The starting design is a 68-residue minibinder that rests a helix against its target, an SCP domain-containing protein from an unclassified Loktanella, and pairs a short strand with one of the target's strands.

Target sequence: MKRILCATACVVMTACGGGGGGSESGVVVTPDNVDTLVASRTSTSGGPSSSEQDANFGRLLNDYRLASGVGAVQFDSRLNRAAQKHTEDMVKRGYFSHRSPEGTDVGQRVRAEGYDYSFVAENIAWRQQSDAEVFKDWQNSPSHDRAMKDGRAEDFGLGVAGTGNDVKWTLIVGAEK

Starting binder sequence: MTEEEKKKKLKEKLKKLEEKMEKGELTDEDLIEFEQEVAEELGIIPSPEWYNGGDYYDFDFKAYKELL

Computed backbone of the complex, before any changes:
């Protein structure tokens, strides 16, 4: 006759950090703040990315990173613009590669948006119809999974463009110098 | 195409790319073509690109070899 009732009320509320050190960092995307981040997003030319998809992907990614023992990443508008522009270009010009036809790579794309990286990694994908689907496919691919769980990453951006079987996705994670 | 046929084709494509790399003949066009071909013909998502503090990167042969 032993029933162990483990009622663990673990309230992990890191409520009040003073806001003093946050000027250089974007807002951390967490389950608690994703709705406010959705309202503040802007899109670039070539059509807007879905702010709802970006916020939902950030939630999936950070839940996974937390479960994996690495730090959360923050939405970064510069990484988002780089990812979105590359994704739109792949759809518009009908290619699927980390490199544009001109040979432009992810490092050059993020620097063009003002992101002076110490580290950056890029995942691309094709045909997934939701951010949950693309997240799952990358999670199930060991190399893409390593990019999502890289402990050096502090920031993320996501691009999505196209329709139907022409949908393409770009995730960029990175850290500034 | 069976999984074994996909692996055989992937291995052949990787070998060609490695040979060009060893000869110093690997180009951006070769990488673009490889990524497009593995996606279209084999249904393989191209491996991530990684940059660490500079403009240099290595093509991630290891990531593709993990699929063999």
């Amino acid at each position: 006759m032993k029933r162990i009732l483990c009622a663990t009320a673990c309230v992990v509320m890191t409520a009040c950090g003073g806001g003093g050190g946050g000027s250089e960092s974007g807002v951390v995307v967490t389950p608690d703040n994703v709705d406010t981040l959705v309202a503040s997003r802007t899109s670039t030319s070539g059509g807007p990315s879905s702010s709802e998809q970006d916020a939902n992907f950030g939630r999936l990614l950070n839940d996974y990173r937390l479960a994996s023992g690495v730090g959360a990443v923050q939405f970064d508008s510069r990484l988002n613009r780089a990812a979105q522009k590359h994704t739109e270009d792949m759809v518009k010009r009908g290619y699927f590669s980390h490199r544009s036809p001109e040979g432009t790579d992810v490092g050059q794309r993020v620097r063009a948006e003002g992101y002076d990286y110490s580290f950056v990694a890029e995942n691309i994908a094709w045909r997934q119809q939701s951010d949950a689907e693309v997240f799952k496919d990358w999670q199930n691919s060991p190399s893409h999974d390593r990019a999502m769980k890289d402990g050096r990453a502090e920031d993320f951006g996501l691009g999505v463009a196209g329709t139907g079987n022409d949908v393409k996705w770009t995730l960029i994670v990175g850290a500034e110098k | 195409m069976t999984e074994e046929e996909k692996k055989k084709k992937l291995k052949e494509k990787l070998k060609k790319l490695e040979e060009k790399m060893e000869k110093g003949e690997l180009t951006d066009e070769d990488l673009i073509e490889f990524e497009q071909e593995v996606a279209e013909e084999l249904g393989i998502i191209p491996s991530p690109e990684w940059y660490n503090g500079g403009d240099y990167y290595d093509f991630d042969f290891k990531a593709y070899k993990e699929l063999l």

Every structure and outcome here is computed, with no affinity ever measured. Substitutions are always in the binder, and residues numbered above 68 belong to the target. Each variant is built from, and compared with, the current lead, meaning the best design so far.

Problem: The binder's loop residue Ser47 makes a backbone hydrogen bond to target His98. What does Ser47His do?

Solution: It ranks worse and is dropped. No reliable bound structure emerges, but the loop may lack room for a ring here.

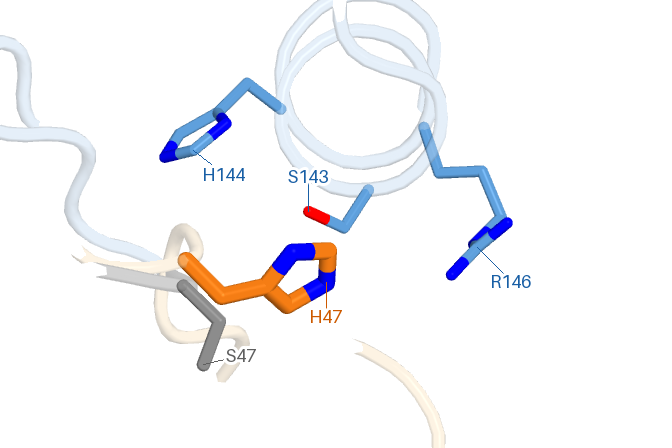
Ser47His laid onto the earlier pose near target Ser143, His144 and Arg146, with the old side chain gray, the new one orange and target residues blue. Only one of the repeated predictions is pictured each time, with dashes for its possible hydrogen bonds; the description keeps to bonds found in a majority of the models.

Problem: Ala39, in the binder's second helix, sits against target Phe96 and Trp126. How does Ala39Leu fare?

Solution: It is predicted to bind far worse, so alanine stays. The variant cannot be placed with confidence; perhaps only a small side chain fits beside these aromatic rings.

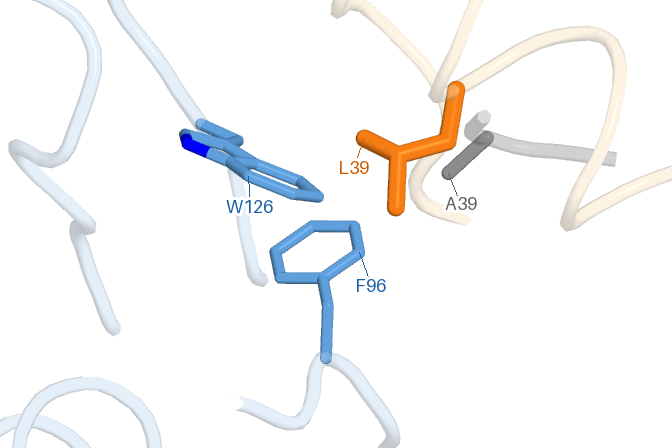
Ala39Leu with target Phe96 and Trp126.

Problem: In the second helix, Ile32 touches target Arg99 and Pro101, while Glu35 hydrogen-bonds to Ser97 and the His98 backbone. Ala63, in the third helix, grazes Ser143. What follows from Ile32Leu, Glu35Leu and Ala63Glu?

Solution: The set ranks far worse and is discarded. Its binding geometry is uncertain. Leucine cannot make glutamate's side-chain hydrogen bonds, a plausible cost, though no substitution is isolated.

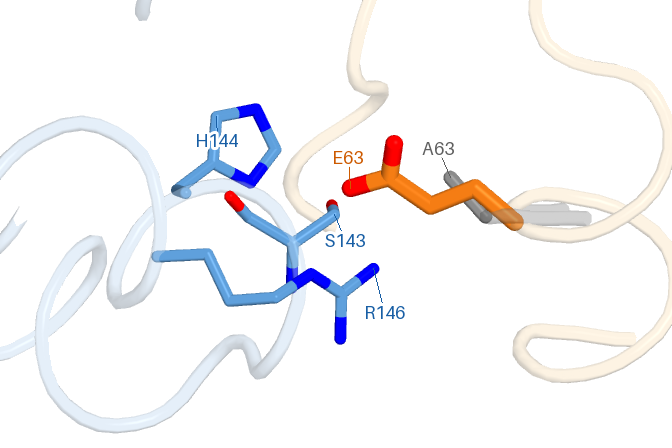
Ala63Glu laid onto the earlier pose near target Ser143, His144 and Arg146.

Problem: Leu31, in the second helix, only brushes target Arg99. What is the effect of Leu31Ala?

Solution: Predicted binding is essentially unchanged, and the current lead stands. Ala31 makes no lasting contact, and binder Asp28 and Glu35 lose some of theirs, yet leucine appears dispensable here.

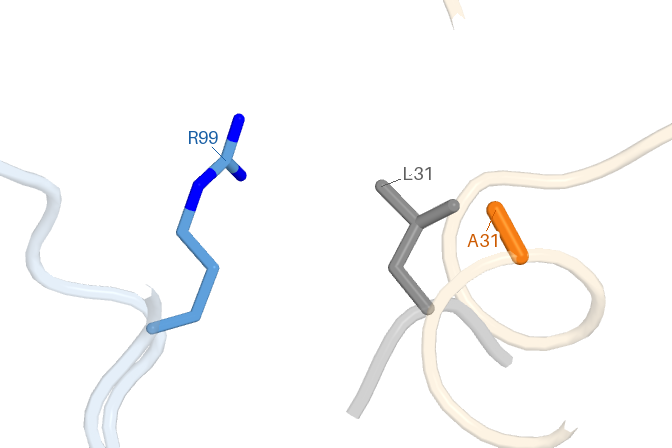
Leu31Ala with target Arg99.

Problem: Helix residue Ile32 meets target Arg99 and Pro101, and Glu40 meets Trp126. Loop residue Pro48 nestles against Ser143, His144 and Ala147. How do Ile32Asn, Glu40Tyr and Pro48Asn perform together?

Solution: They are predicted to impair binding greatly and are dropped. No convincing complex forms in the model. Losing proline's rigidity or isoleucine's nonpolar surface could matter, but the three effects cannot be separated.

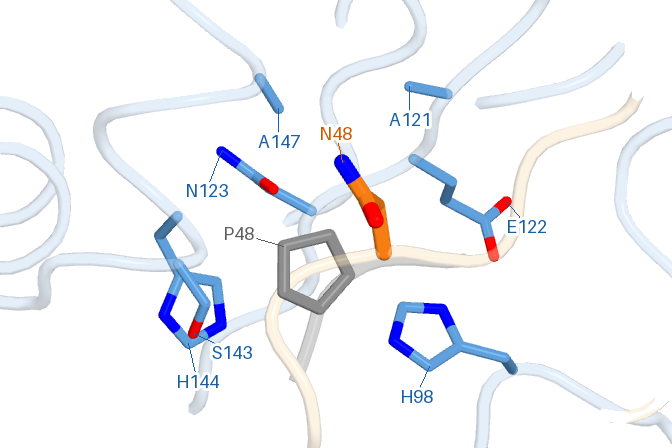
Pro48Asn with target His98, Ser143, His144 and Ala147.

Problem: Strand residue Glu49 touches target His98, forms a salt bridge with Arg99 and pairs its backbone with Glu122. What does Glu49Ile do?

Solution: It is predicted to improve binding and becomes the current lead. Ile49 keeps the His98 contact and backbone pairing and adds Val106, although Arg99 loses both the salt bridge and a hydrogen bond to binder Tyr51. A branched, strand-favoring hydrophobic residue probably suits this spot better than a charge.

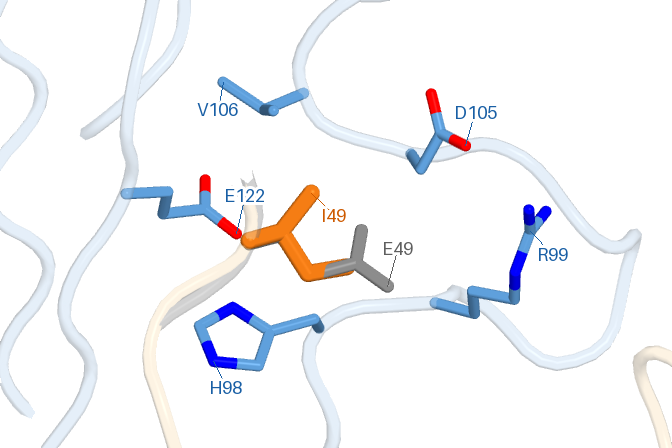
Glu49Ile with target His98, Arg99, Val106 and Glu122.

Problem: Next along the strand, Trp50 covers target Phe119, Ala121, Arg146, Ala147 and Asp150. How does Trp50Phe compare?

Solution: It ranks worse and is set aside. The smaller ring no longer reaches Arg146 or Asp150, which may account for the loss in this background.

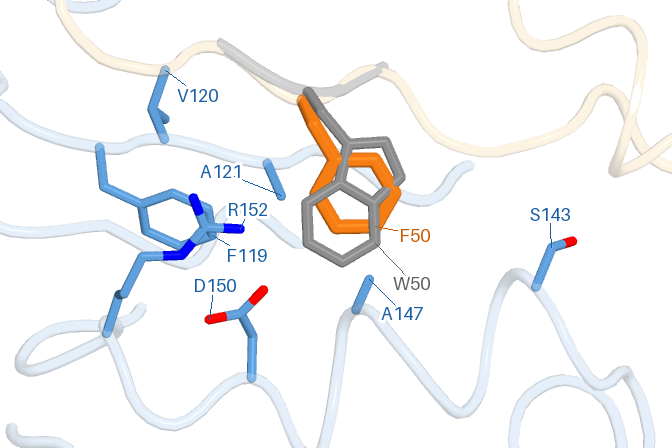
Trp50Phe with target Phe119, Ala121, Ala147 and Asp150.

Problem: Ala39 lies against target Phe96 and Trp126. In the binder's loops, Ile45 touches Ala125 and His144, while Asp60 has no regular partner. What comes of Ala39Ile, Ile45Met and Asp60Lys?

Solution: The variant is predicted to bind far worse and is rejected. Met45 adds Asp137 and Trp138, and Lys60 grazes His98, but Ile39 loses Trp126 and binder Glu35 loses its hydrogen bonds. Bulk at position 39 may displace the helix, an inference consistent with Ala39Leu.

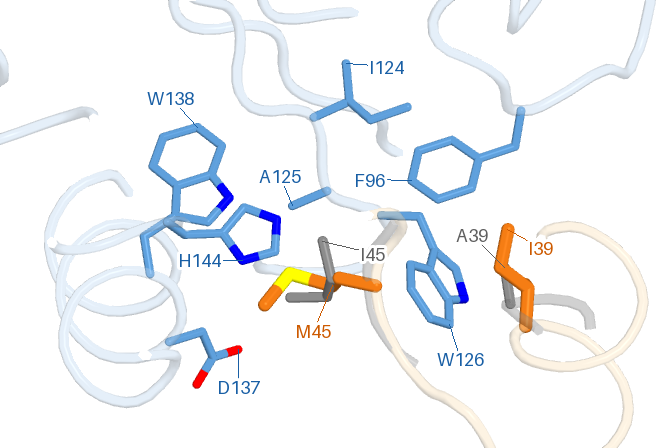
Ile45Met and Ala39Ile with target Phe96, Trp126, Trp138 and His144.

Problem: Helix residue Asp28 forms a salt bridge with target Arg99. Trp50 covers the patch around Phe119 and Ala147. Its strand neighbor Tyr51 hydrogen-bonds to Asp105 and touches Val106, Gly107, Tyr117 and Val120. How do Asp28Asn, Trp50Phe and Tyr51Lys fare?

Solution: Together they rank far better, and all enter the current lead. Asn28 hydrogen-bonds to Arg99 and the backbones of Ser100 and Pro101, and touches Gly103. Lys51 preserves tyrosine's packing and backbone pairing while forming a salt bridge with Asp105. Phe50 covers less than tryptophan did. Since Trp50Phe alone ranked worse, the gain probably comes from one or both of its companions.

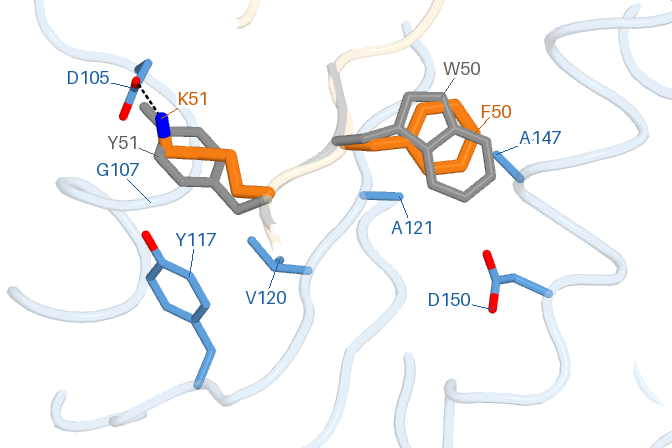
Tyr51Lys and Trp50Phe with target Asp105, Tyr117, Val120 and Ala147.

Problem: Glu66, in the third helix, forms a salt bridge with target Arg146. What happens with Glu66Gly?

Solution: It is predicted to impair binding severely, so glutamate stays. The modelled placement is unreliable. Glycine removes the charge and tends to destabilize helices, and either could contribute.

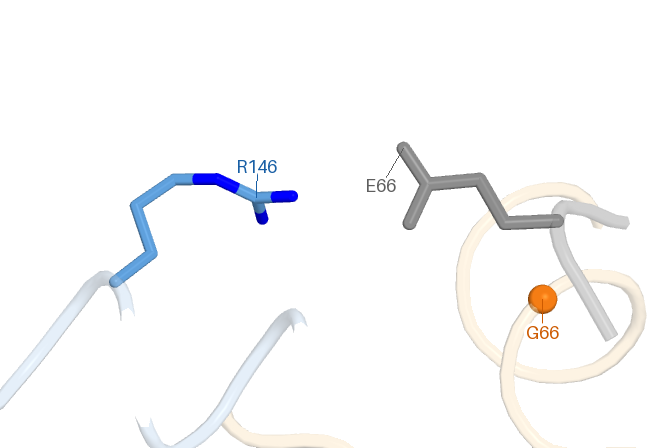
Glu66Gly with target Arg146.

Problem: Leu31 now rests on target Arg99, Glu35 touches and hydrogen-bonds to Ser97 and His98, and loop residue Asn52 skims Ser118, Phe119 and Arg152. What do Leu31Ile, Glu35Asp and Asn52Gly do?

Solution: The variant is predicted to bind better and becomes the current lead. Ile31 still meets Arg99, Asp35 retains the hydrogen bonds, and Gly52 makes only glancing contact. Binder Gly53 gains a backbone hydrogen bond to Arg152, perhaps through added loop flexibility, though no single substitution can be credited.

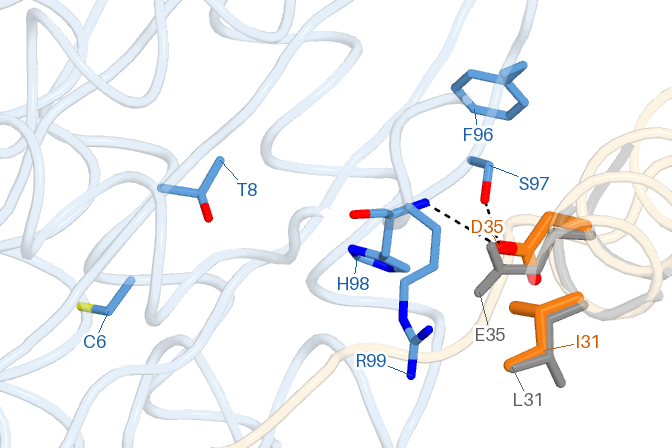
Glu35Asp and Leu31Ile with target Phe96, Ser97, His98 and Arg99.

Problem: Ile49 touches target His98 and Val106 and pairs with the Glu122 backbone. How does the reversal Ile49Glu rank in this background?

Solution: It ranks worse, and isoleucine is kept. Glutamate retains those contacts and restores the Arg99 salt bridge, but lies close to Asp105 and Glu122. Repulsion from these acids likely outweighs the attraction.

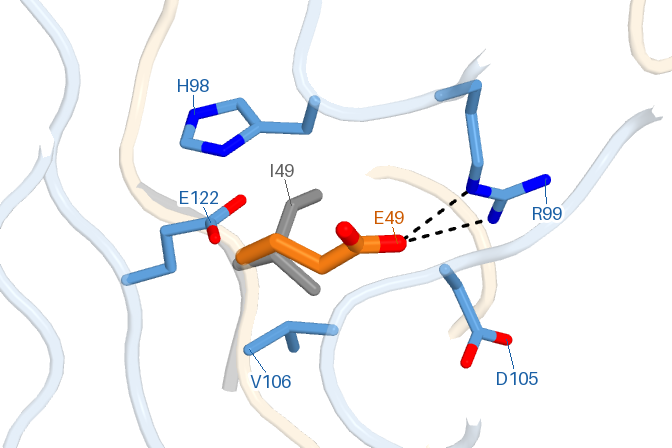
Ile49Glu with target Arg99, Asp105, Val106 and Glu122.

Problem: Asp35 hydrogen-bonds to target Ser97 and His98, its helix neighbor Gln36 brushes Tyr95 and Phe96, and Pro48 meets Ser143, His144 and Ala147. What results from Asp35Gly, Gln36Glu and Pro48Trp?

Solution: This combination ranks far worse and is discarded. Without a trustworthy bound structure, lost hydrogen bonds at position 35 and crowding at position 48 remain only possible causes.

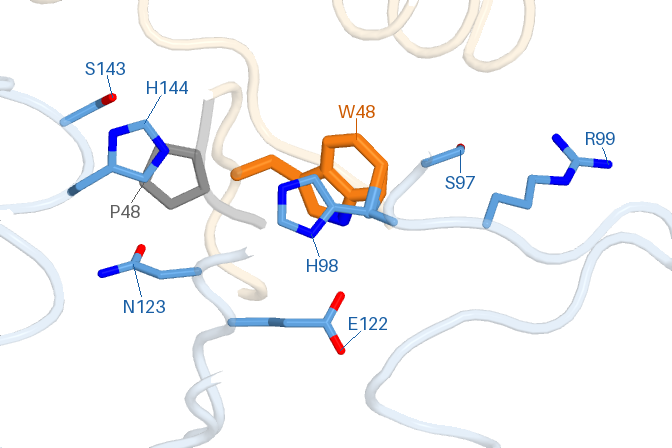
Pro48Trp with target His98, Glu122, Ser143 and His144.

Problem: Loop residue Pro46 lies against target Phe96 and Ile124, with a backbone hydrogen bond to His144. What does Pro46Asn do?

Solution: It is predicted to bind far worse, so proline stays. The binder finds no well-defined position. Proline's ring probably both shapes the loop and suits this nonpolar patch better than a polar amide.

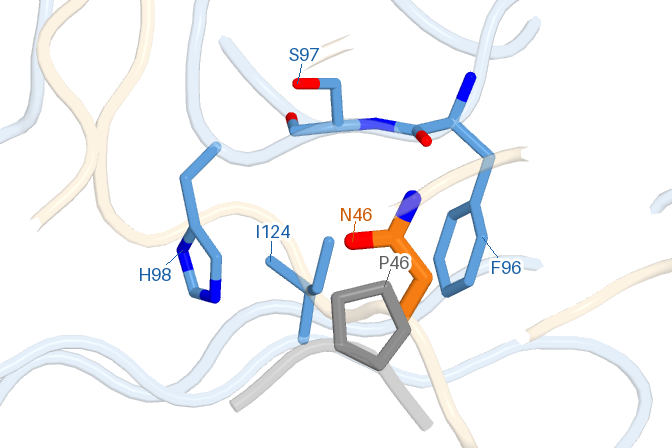
Pro46Asn laid onto the earlier pose near target Phe96, Ser97, His98 and Ile124.

Problem: Ile31 touches target Arg99, Asp35 hydrogen-bonds to Ser97 and His98, and Lys51 forms a salt bridge with Asp105. How do Ile31Leu, Asp35Glu and Lys51Phe compare?

Solution: They are predicted to impair binding greatly and are dropped. Positions 31 and 35 keep their contacts, while Phe51 adds Val106 and Gly107 but forfeits the salt bridge. The missing charge is a likely cause, although it is not isolated, and binder Asn28 and Pro48 also lose some packing.

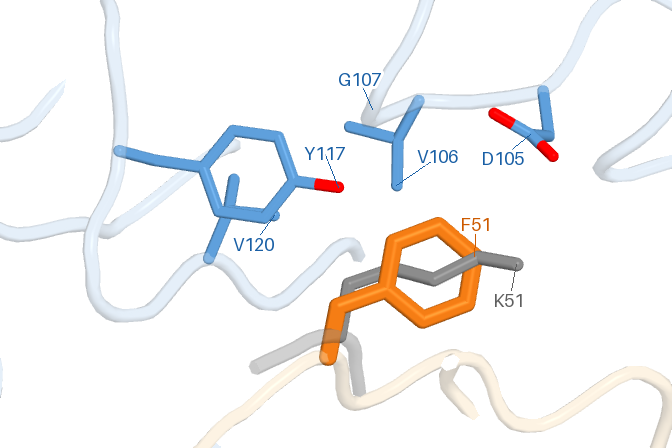
Lys51Phe with target Asp105, Val106, Gly107, Tyr117 and Val120.

The best design overall carries Asp28Asn, Leu31Ile, Glu35Asp, Glu49Ile, Trp50Phe, Tyr51Lys and Asn52Gly. It ranks far better than the start, and its interface is predicted with confidence.

Final binder sequence: MTEEEKKKKLKEKLKKLEEKMEKGELTNEDIIEFDQEVAEELGIIPSPIFKGGGDYYDFDFKAYKELL

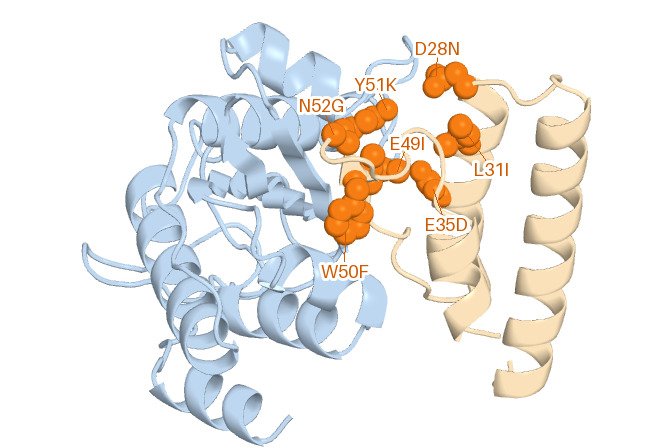
The final complex, with the target pale blue, the binder pale orange and side chains that differ from the start as orange spheres.

Against this target, the predictions favor a binder strand paired with target Val120 and Glu122, bearing a branched hydrophobic residue at 49, an aromatic ring at 50 and, probably, a positive charge at 51 facing Asp105. Tryptophan outranks phenylalanine at 50 when compared alone. In the preceding loop, they favor proline at 46, a small residue at 47 and probably proline at 48.

In the helices, they favor alanine at 39 against target Phe96 and Trp126, and glutamate at 66 opposite Arg146. Hydrogen-bonding side chains at 28 and 35 appear to suit the target loop from Ser97 to Pro101, though that evidence comes from combined substitutions. The predictions argue against bulk at 39 or 47, an acid at 49, glycine at 66 and replacing the loop's prolines.